Scientist: How does a binder grip a hydrophobic patch ringed by charged, mostly acidic side chains? That is the problem posed by this site on the acyl carrier protein from Paenibacillus.

The target sequence is: MDIGNQVRMLMSVDGCGILQAGEIQDTRTLYDIGLDSLRFMELVILLEERFGIELPDDILEVEPETMVSDIIGAVEACLIKKREQSSYGLTGDEANG

The starting design, an 89-residue minibinder, is: SKEYQERMLNNFEEALKKDPEATLKKLKIALKNAIKFGMPKDQMEFLLNVYDIISKRAAEMKGLSPKTLKTIEEAKELKKELEKAAKEQ

Structure prediction before any mutation:
Amino acid sequence: MDIGNQVRMLMSVDGCGILQAGEIQDTRTLYDIGLDSLRFMELVILLEERFGIELPDDILEVEPETMVSDIIGAVEACLIKKREQSSYGLTGDEANG
Amino acid sequence: SKEYQERMLNNFEEALKKDPEATLKKLKIALKNAIKFGMPKDQMEFLLNVYDIISKRAAEMKGLSPKTLKTIEEAKELKKELEKAAKEQ
């Protein structure tokens, strides 16, 4: 729903990046929008804290062609998995943490 | 700049408190990515400084798991490799 907007906001000057959120399109690469390896790890920290997730290592080991949409998709996949793990059979809290 | 660097260090310090292993792993992978893809010398030096500060903070913590300590040792080797790359630039 608004996951993509939240991720793009965290990639922007309002988070760890150098561009306005509106300049961050899904098909641009992370390096094209100015996210070097250190800024990217700050982004991962921000994403994991915002969404209560743990991104997998293969996402952290980026490639030059890694796109904004790849990160959004990884966040969405983690949220789906988190929901399935917390939504049934356990005495845990609500899915959103 | 300077404000960016302080904000990023604070974010890493807060993450370290919550999950030392995950945070140190992120820094290890950041070192690996920097070696693989390169980065400007000044940025390499800042990454190395972030690692040094965060690993020192981690050493002051108690109860670090053996896995976390192993991650620190693995990152030390990548740090040395990145230091070489920074000198050759």

Colleague: All structures and binding changes here are computed, with none measured experimentally. We compare each mutant with the best design so far, initially the starting one.

Scientist: What happens with F to L at position 12 and K to M at position 26 of the binder?

Colleague: That mutant is predicted to bind far worse. In helix 1, F12 lies against the target's L38, M41 and I45, while leucine reaches only M41. In helix 2, K26 runs along target M41, V44 and I45 and forms a salt bridge with E48. Methionine loses both I45 and the bridge. Either mutation could be responsible.

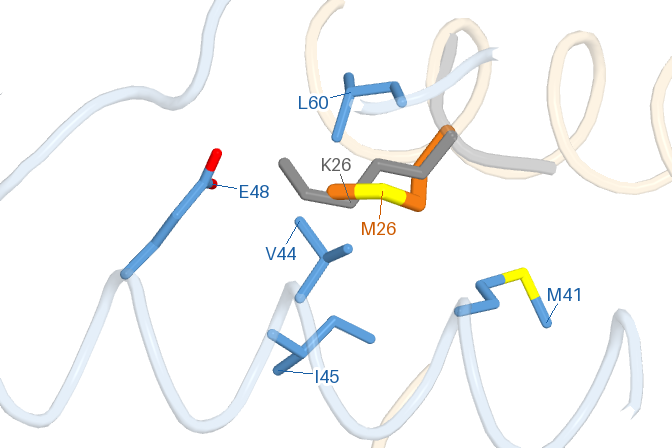
K to M at position 26 near target M41, V44, I45 and E48, with the old side chain gray, the new one orange and target residues blue. Dashes in these pictures mark polar contacts in a single prediction; the discussion ignores those that don't recur across predictions.

Scientist: And N to Y at position 33, with Q to D at position 43?

Colleague: The pair is expected to reduce affinity sharply. N33, in helix 2, hydrogen-bonds to the backbone of target L60, whereas tyrosine bonds to the L35 backbone and rests against D36, S37 and V62. In helix 3, the new aspartate sits near target D36, where repulsion is plausible.

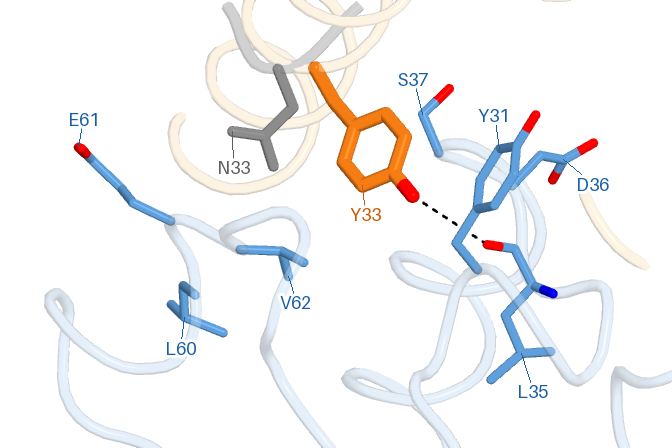
N to Y at position 33, with target L35, D36, S37, L60 and V62.

Scientist: What about Q to T at position 43 alone?

Colleague: Predicted binding is about the same. Both neutral side chains only graze target D36, so there seems little to gain or lose. We keep glutamine.

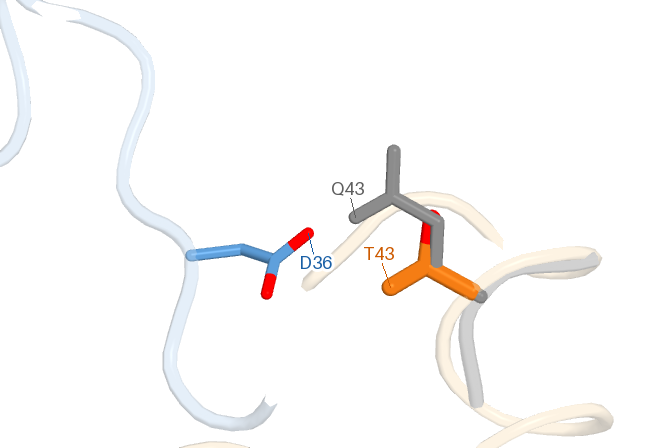
Q to T at position 43, beside target D36.

Scientist: A to G at position 15?

Colleague: It is predicted to bind worse. This helix 1 alanine brushes target I45, and glycine loses that contact. Its flexibility may also destabilize the helix.

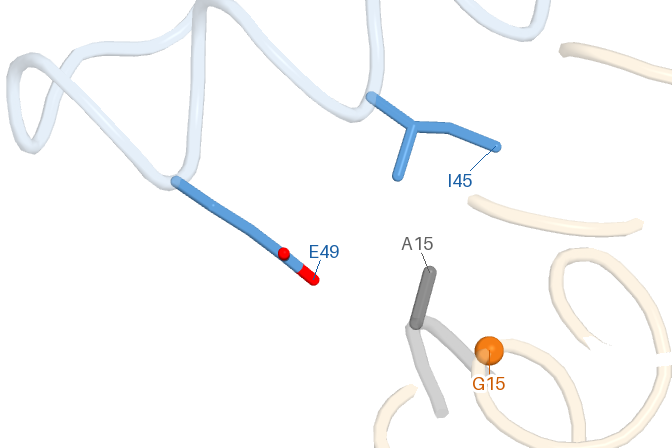
A to G at position 15, near target I45 and E49.

Scientist: Suppose we take Y to K at position 4 and A to V at position 15.

Colleague: Expected affinity hardly moves, so neither is kept. In helix 1, Y4 leans on target R39, while lysine instead hydrogen-bonds to the V13 backbone. Valine meets target I45 more fully than alanine does. The effects might cancel, or both be small.

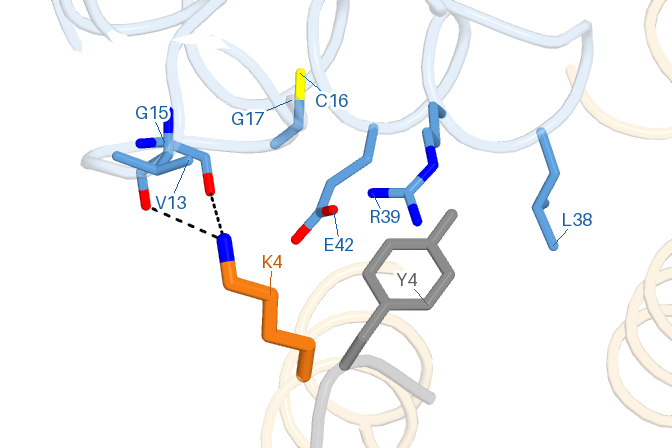
Y to K at position 4, with target V13 and R39.

Scientist: How about F to W at position 12 and A to I at position 30?

Colleague: Binding is predicted to be much worse. Tryptophan keeps target M41 but loses L38 and I45. At position 30 in helix 2, isoleucine touches M41 just as alanine does. The binder's N11 also loses its hydrogen bond to target E42, suggesting that the added bulk shifts the fit.

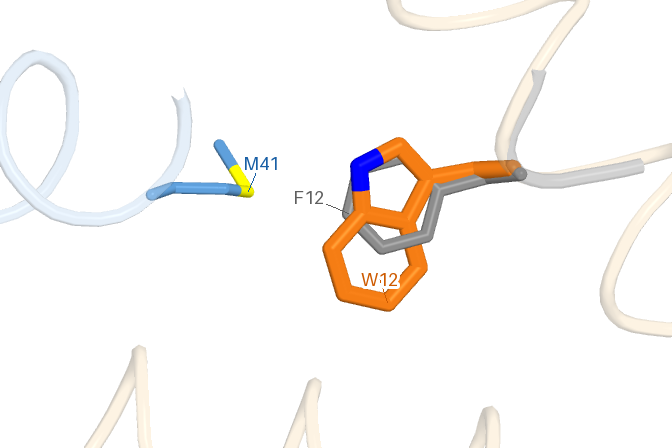
F to W at position 12 beside target M41, with the old binder laid onto the new pose.

Scientist: K to H at position 25, plus K to L at position 32?

Colleague: Affinity is expected to stay about level, and we keep both helix 2 lysines. Histidine replaces a salt bridge to target D57 with a hydrogen bond, and leucine gives up the bridge to target E61. The binder's K36 loses its bridge to target E63 too, so these peripheral charge pairs seem to contribute little.

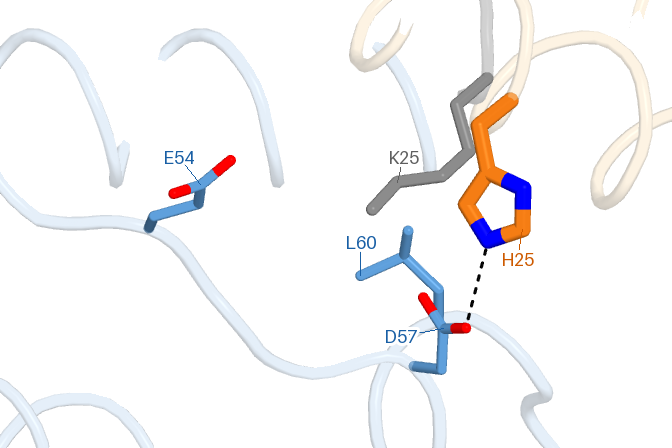
K to H at position 25, near target D57.

Scientist: What does L to Q at position 27 do?

Colleague: It is expected to reduce affinity greatly. L27 only skims target L38, and glutamine makes no lasting contact, which hardly explains so large a drop. But binder F12 also loses target L38, and binder I29 loses target M41, so this helix 2 leucine may support the binding surface from behind.

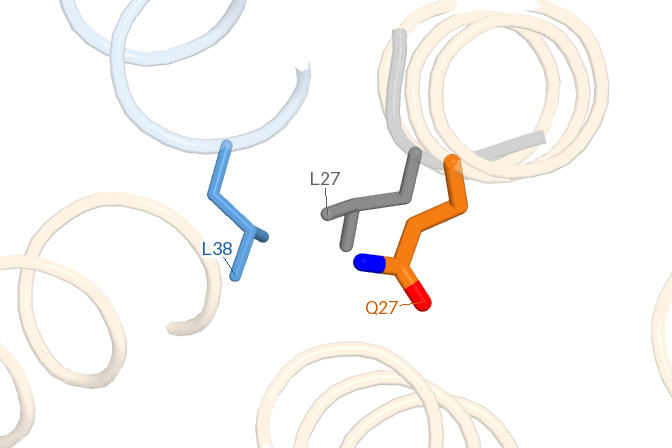
L to Q at position 27, with target L38.

Scientist: And I to E at position 29, with A to L at position 30?

Colleague: This mutant is predicted to bind far worse. I29, in helix 2, nestles against target M41, L60 and E61. Glutamate loses that packing and brings a negative charge near E61. Leucine adds contacts with target S37 and L38, but binder F12 loses L38, perhaps through crowding.

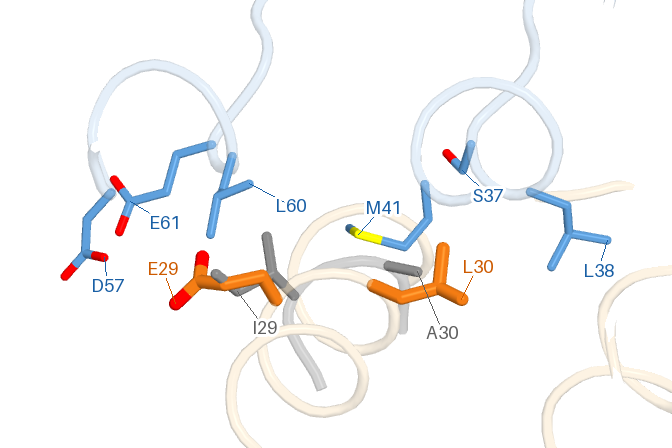
I to E at position 29 and A to L at position 30, with target S37, L38, M41, L60 and E61.

Scientist: Y to H at position 4, together with E to K at position 14?

Colleague: That is predicted to bind better and becomes the best design so far. Histidine retains tyrosine's contact with target R39 and adds hydrogen bonds to R39 and E42. In helix 1, E14 has no persistent partner, while lysine just reaches target E49, where a positive charge should be more welcome. We cannot divide the credit.

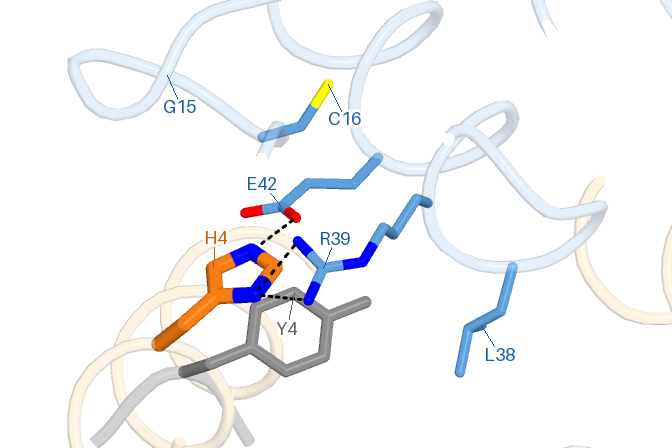
Y to H at position 4, with target R39 and E42.

Scientist: From there, what about F to E at position 12 and K to Y at position 26?

Colleague: The expected affinity falls steeply, and no reliable bound arrangement emerges. Presumably glutamate suits the hydrophobic patch under F12 poorly, and tyrosine cannot replace the salt bridge to target E48.

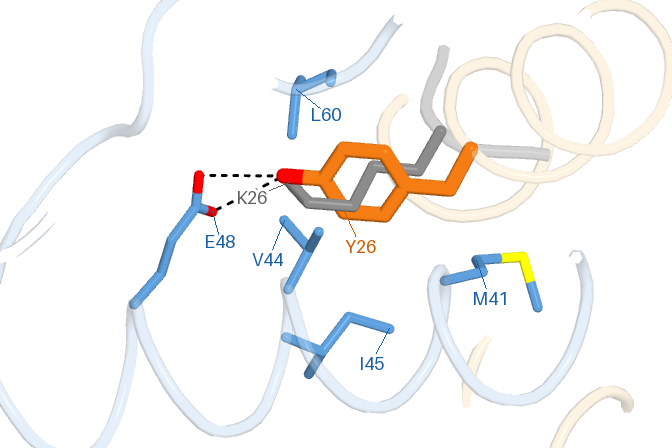
K to Y at position 26, with target M41, V44, I45 and E48.

Scientist: And K to H at position 26 by itself?

Colleague: It is predicted to bind worse. Histidine still touches target M41 and V44, but loses I45 and offers E48 only a hydrogen bond. Lysine's long carbon chain and charged tip seem to serve both parts of this surface.

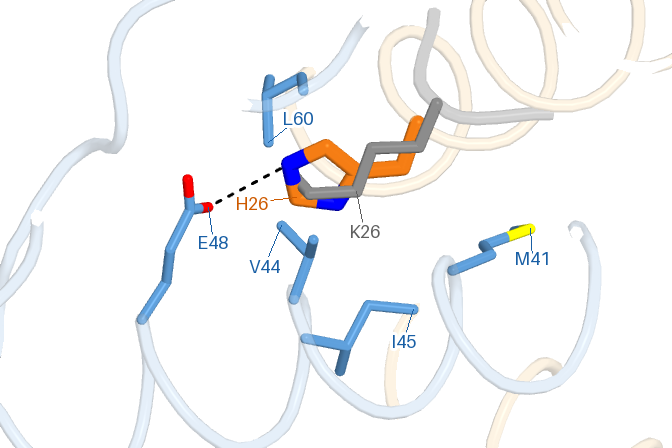
K to H at position 26, with target M41, V44, I45 and E48.

Scientist: A to I at position 15, with M to Q at position 39?

Colleague: Together they are expected to enhance affinity, so both enter the best design so far. Isoleucine offers target I45 more hydrophobic surface than alanine does. In the loop after helix 2, M39 only brushes target D36 and S37, whereas glutamine rests against D36 and hydrogen-bonds to the side chain and backbone of S37. Either or both may help.

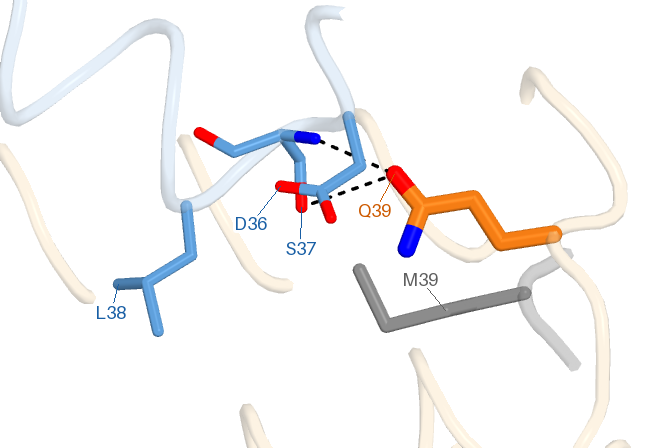
M to Q at position 39, with target D36 and S37.

Scientist: What of I to V at position 29 and K to P at position 36?

Colleague: The mutant is predicted to bind much worse. Valine keeps the same target partners, M41, L60 and E61. Proline loses lysine's salt bridge to target E63 and hydrogen bond to the V62 backbone. It may also distort helix 2, since binder N33 lets go of target L60, though valine could share the blame.

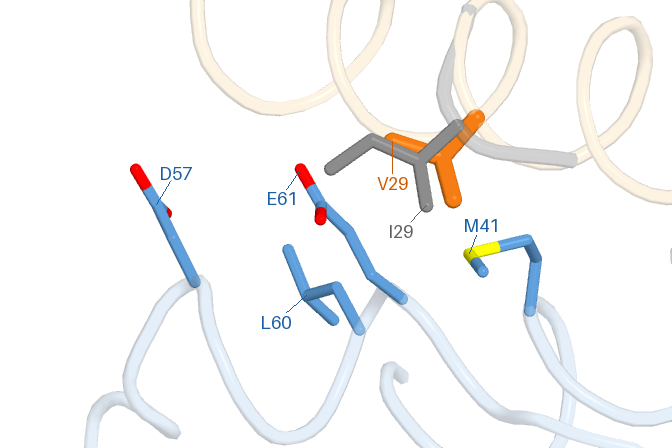
I to V at position 29, with target M41, L60 and E61.

Scientist: I to N at position 29 and A to H at position 30?

Colleague: These are expected to reduce affinity drastically, leaving no trustworthy model of the complex. Asparagine probably cannot replace isoleucine's hydrophobic contacts, and histidine may be too large where A30 sits against target S37 and M41.

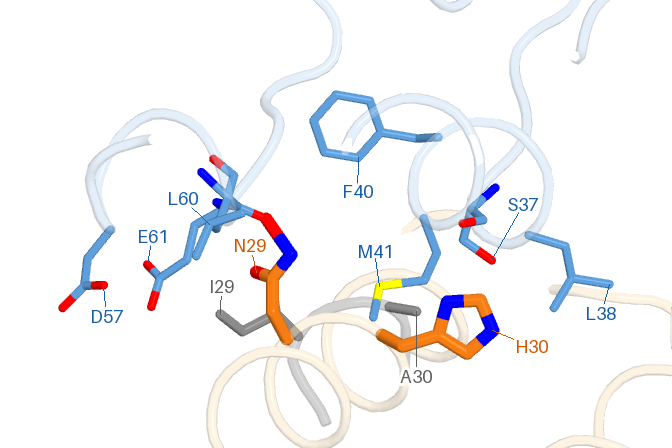
I to N at position 29 and A to H at position 30, with target S37, M41, L60 and E61.

Scientist: What about N to K at position 33?

Colleague: It is predicted to bind better, and we keep it. Like asparagine, lysine hydrogen-bonds to the backbone of target L60, but it also bonds to the V62 backbone and lies along E61. Its flexible, positive side chain probably suits the backbone carbonyls in this acidic stretch.

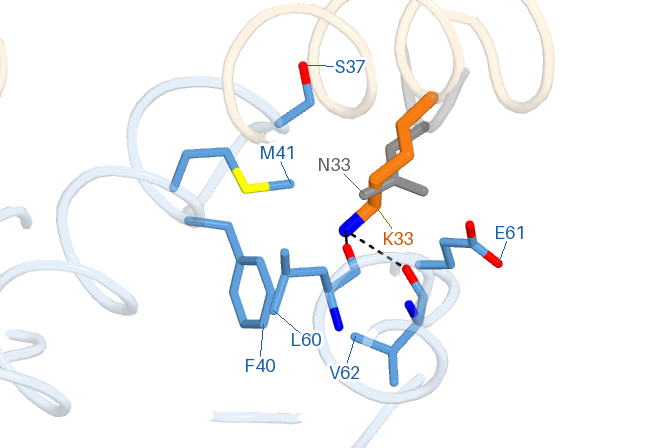
N to K at position 33, with target L60, E61 and V62.

Scientist: And K to E at position 26, with L to M at position 47?

Colleague: Predicted binding is far worse, with no dependable placement of the binder. Glutamate would face target E48 with the same charge, a likely cause. Methionine might also disturb the contact that L47, in helix 3, makes with target L38.

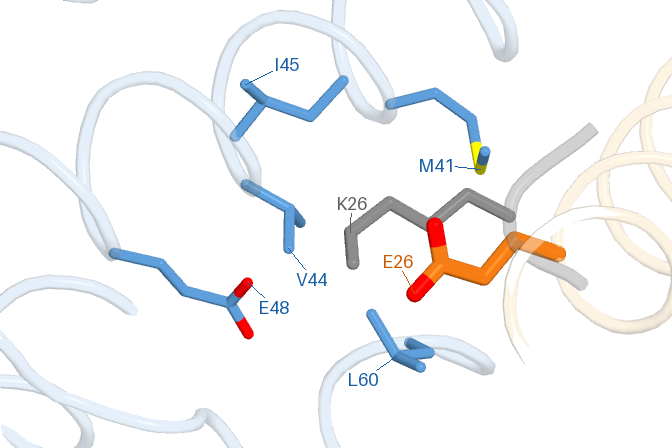
K to E at position 26, with target M41, V44, I45 and E48.

Scientist: Which design comes out best overall?

Colleague: The one carrying H4, K14, I15, K33 and Q39, which is predicted to bind far better than the start, with a confidently modelled interface.

Its sequence is: SKEHQERMLNNFEKILKKDPEATLKKLKIALKKAIKFGQPKDQMEFLLNVYDIISKRAAEMKGLSPKTLKTIEEAKELKKELEKAAKEQ

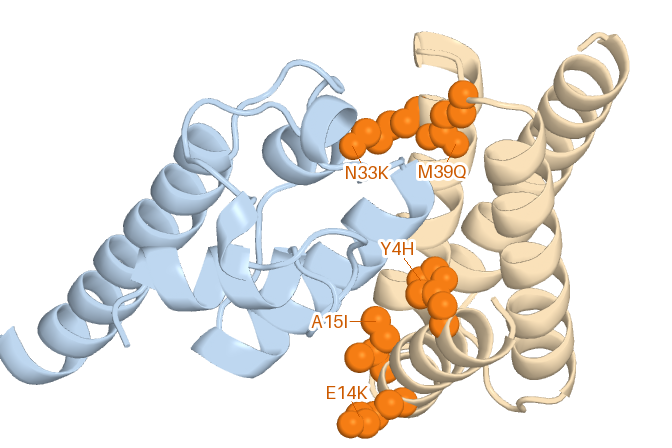
The final complex, with the target pale blue, the binder pale orange and side chains that differ from the start as orange spheres.

Scientist: So what does this target want from a binder?

Colleague: The predictions favor hydrophobic cover for target L38, M41, I45 and L60, supplied by the binder's M8, F12, I15 and I29 and helix 3's F46, L47 and V50. Leucine at position 27 appears to support that surface, and position 30 seems best kept small.

Around it, they favor binder lysines at position 26, reaching target E48, and position 33, reaching the backbone of L60 and V62. Hydrogen-bonding H4 and Q39 appear to suit target R39 and S37, although each arrives with a second mutation. Positions 25 and 32 look more tolerant.

The predictions argue against acidic side chains facing target D36, E48 or E61, polar replacements in the hydrophobic center, and glycine or proline in the contacting helices. Mutants that replace F12 or I29 all fare badly too, though always alongside another mutation.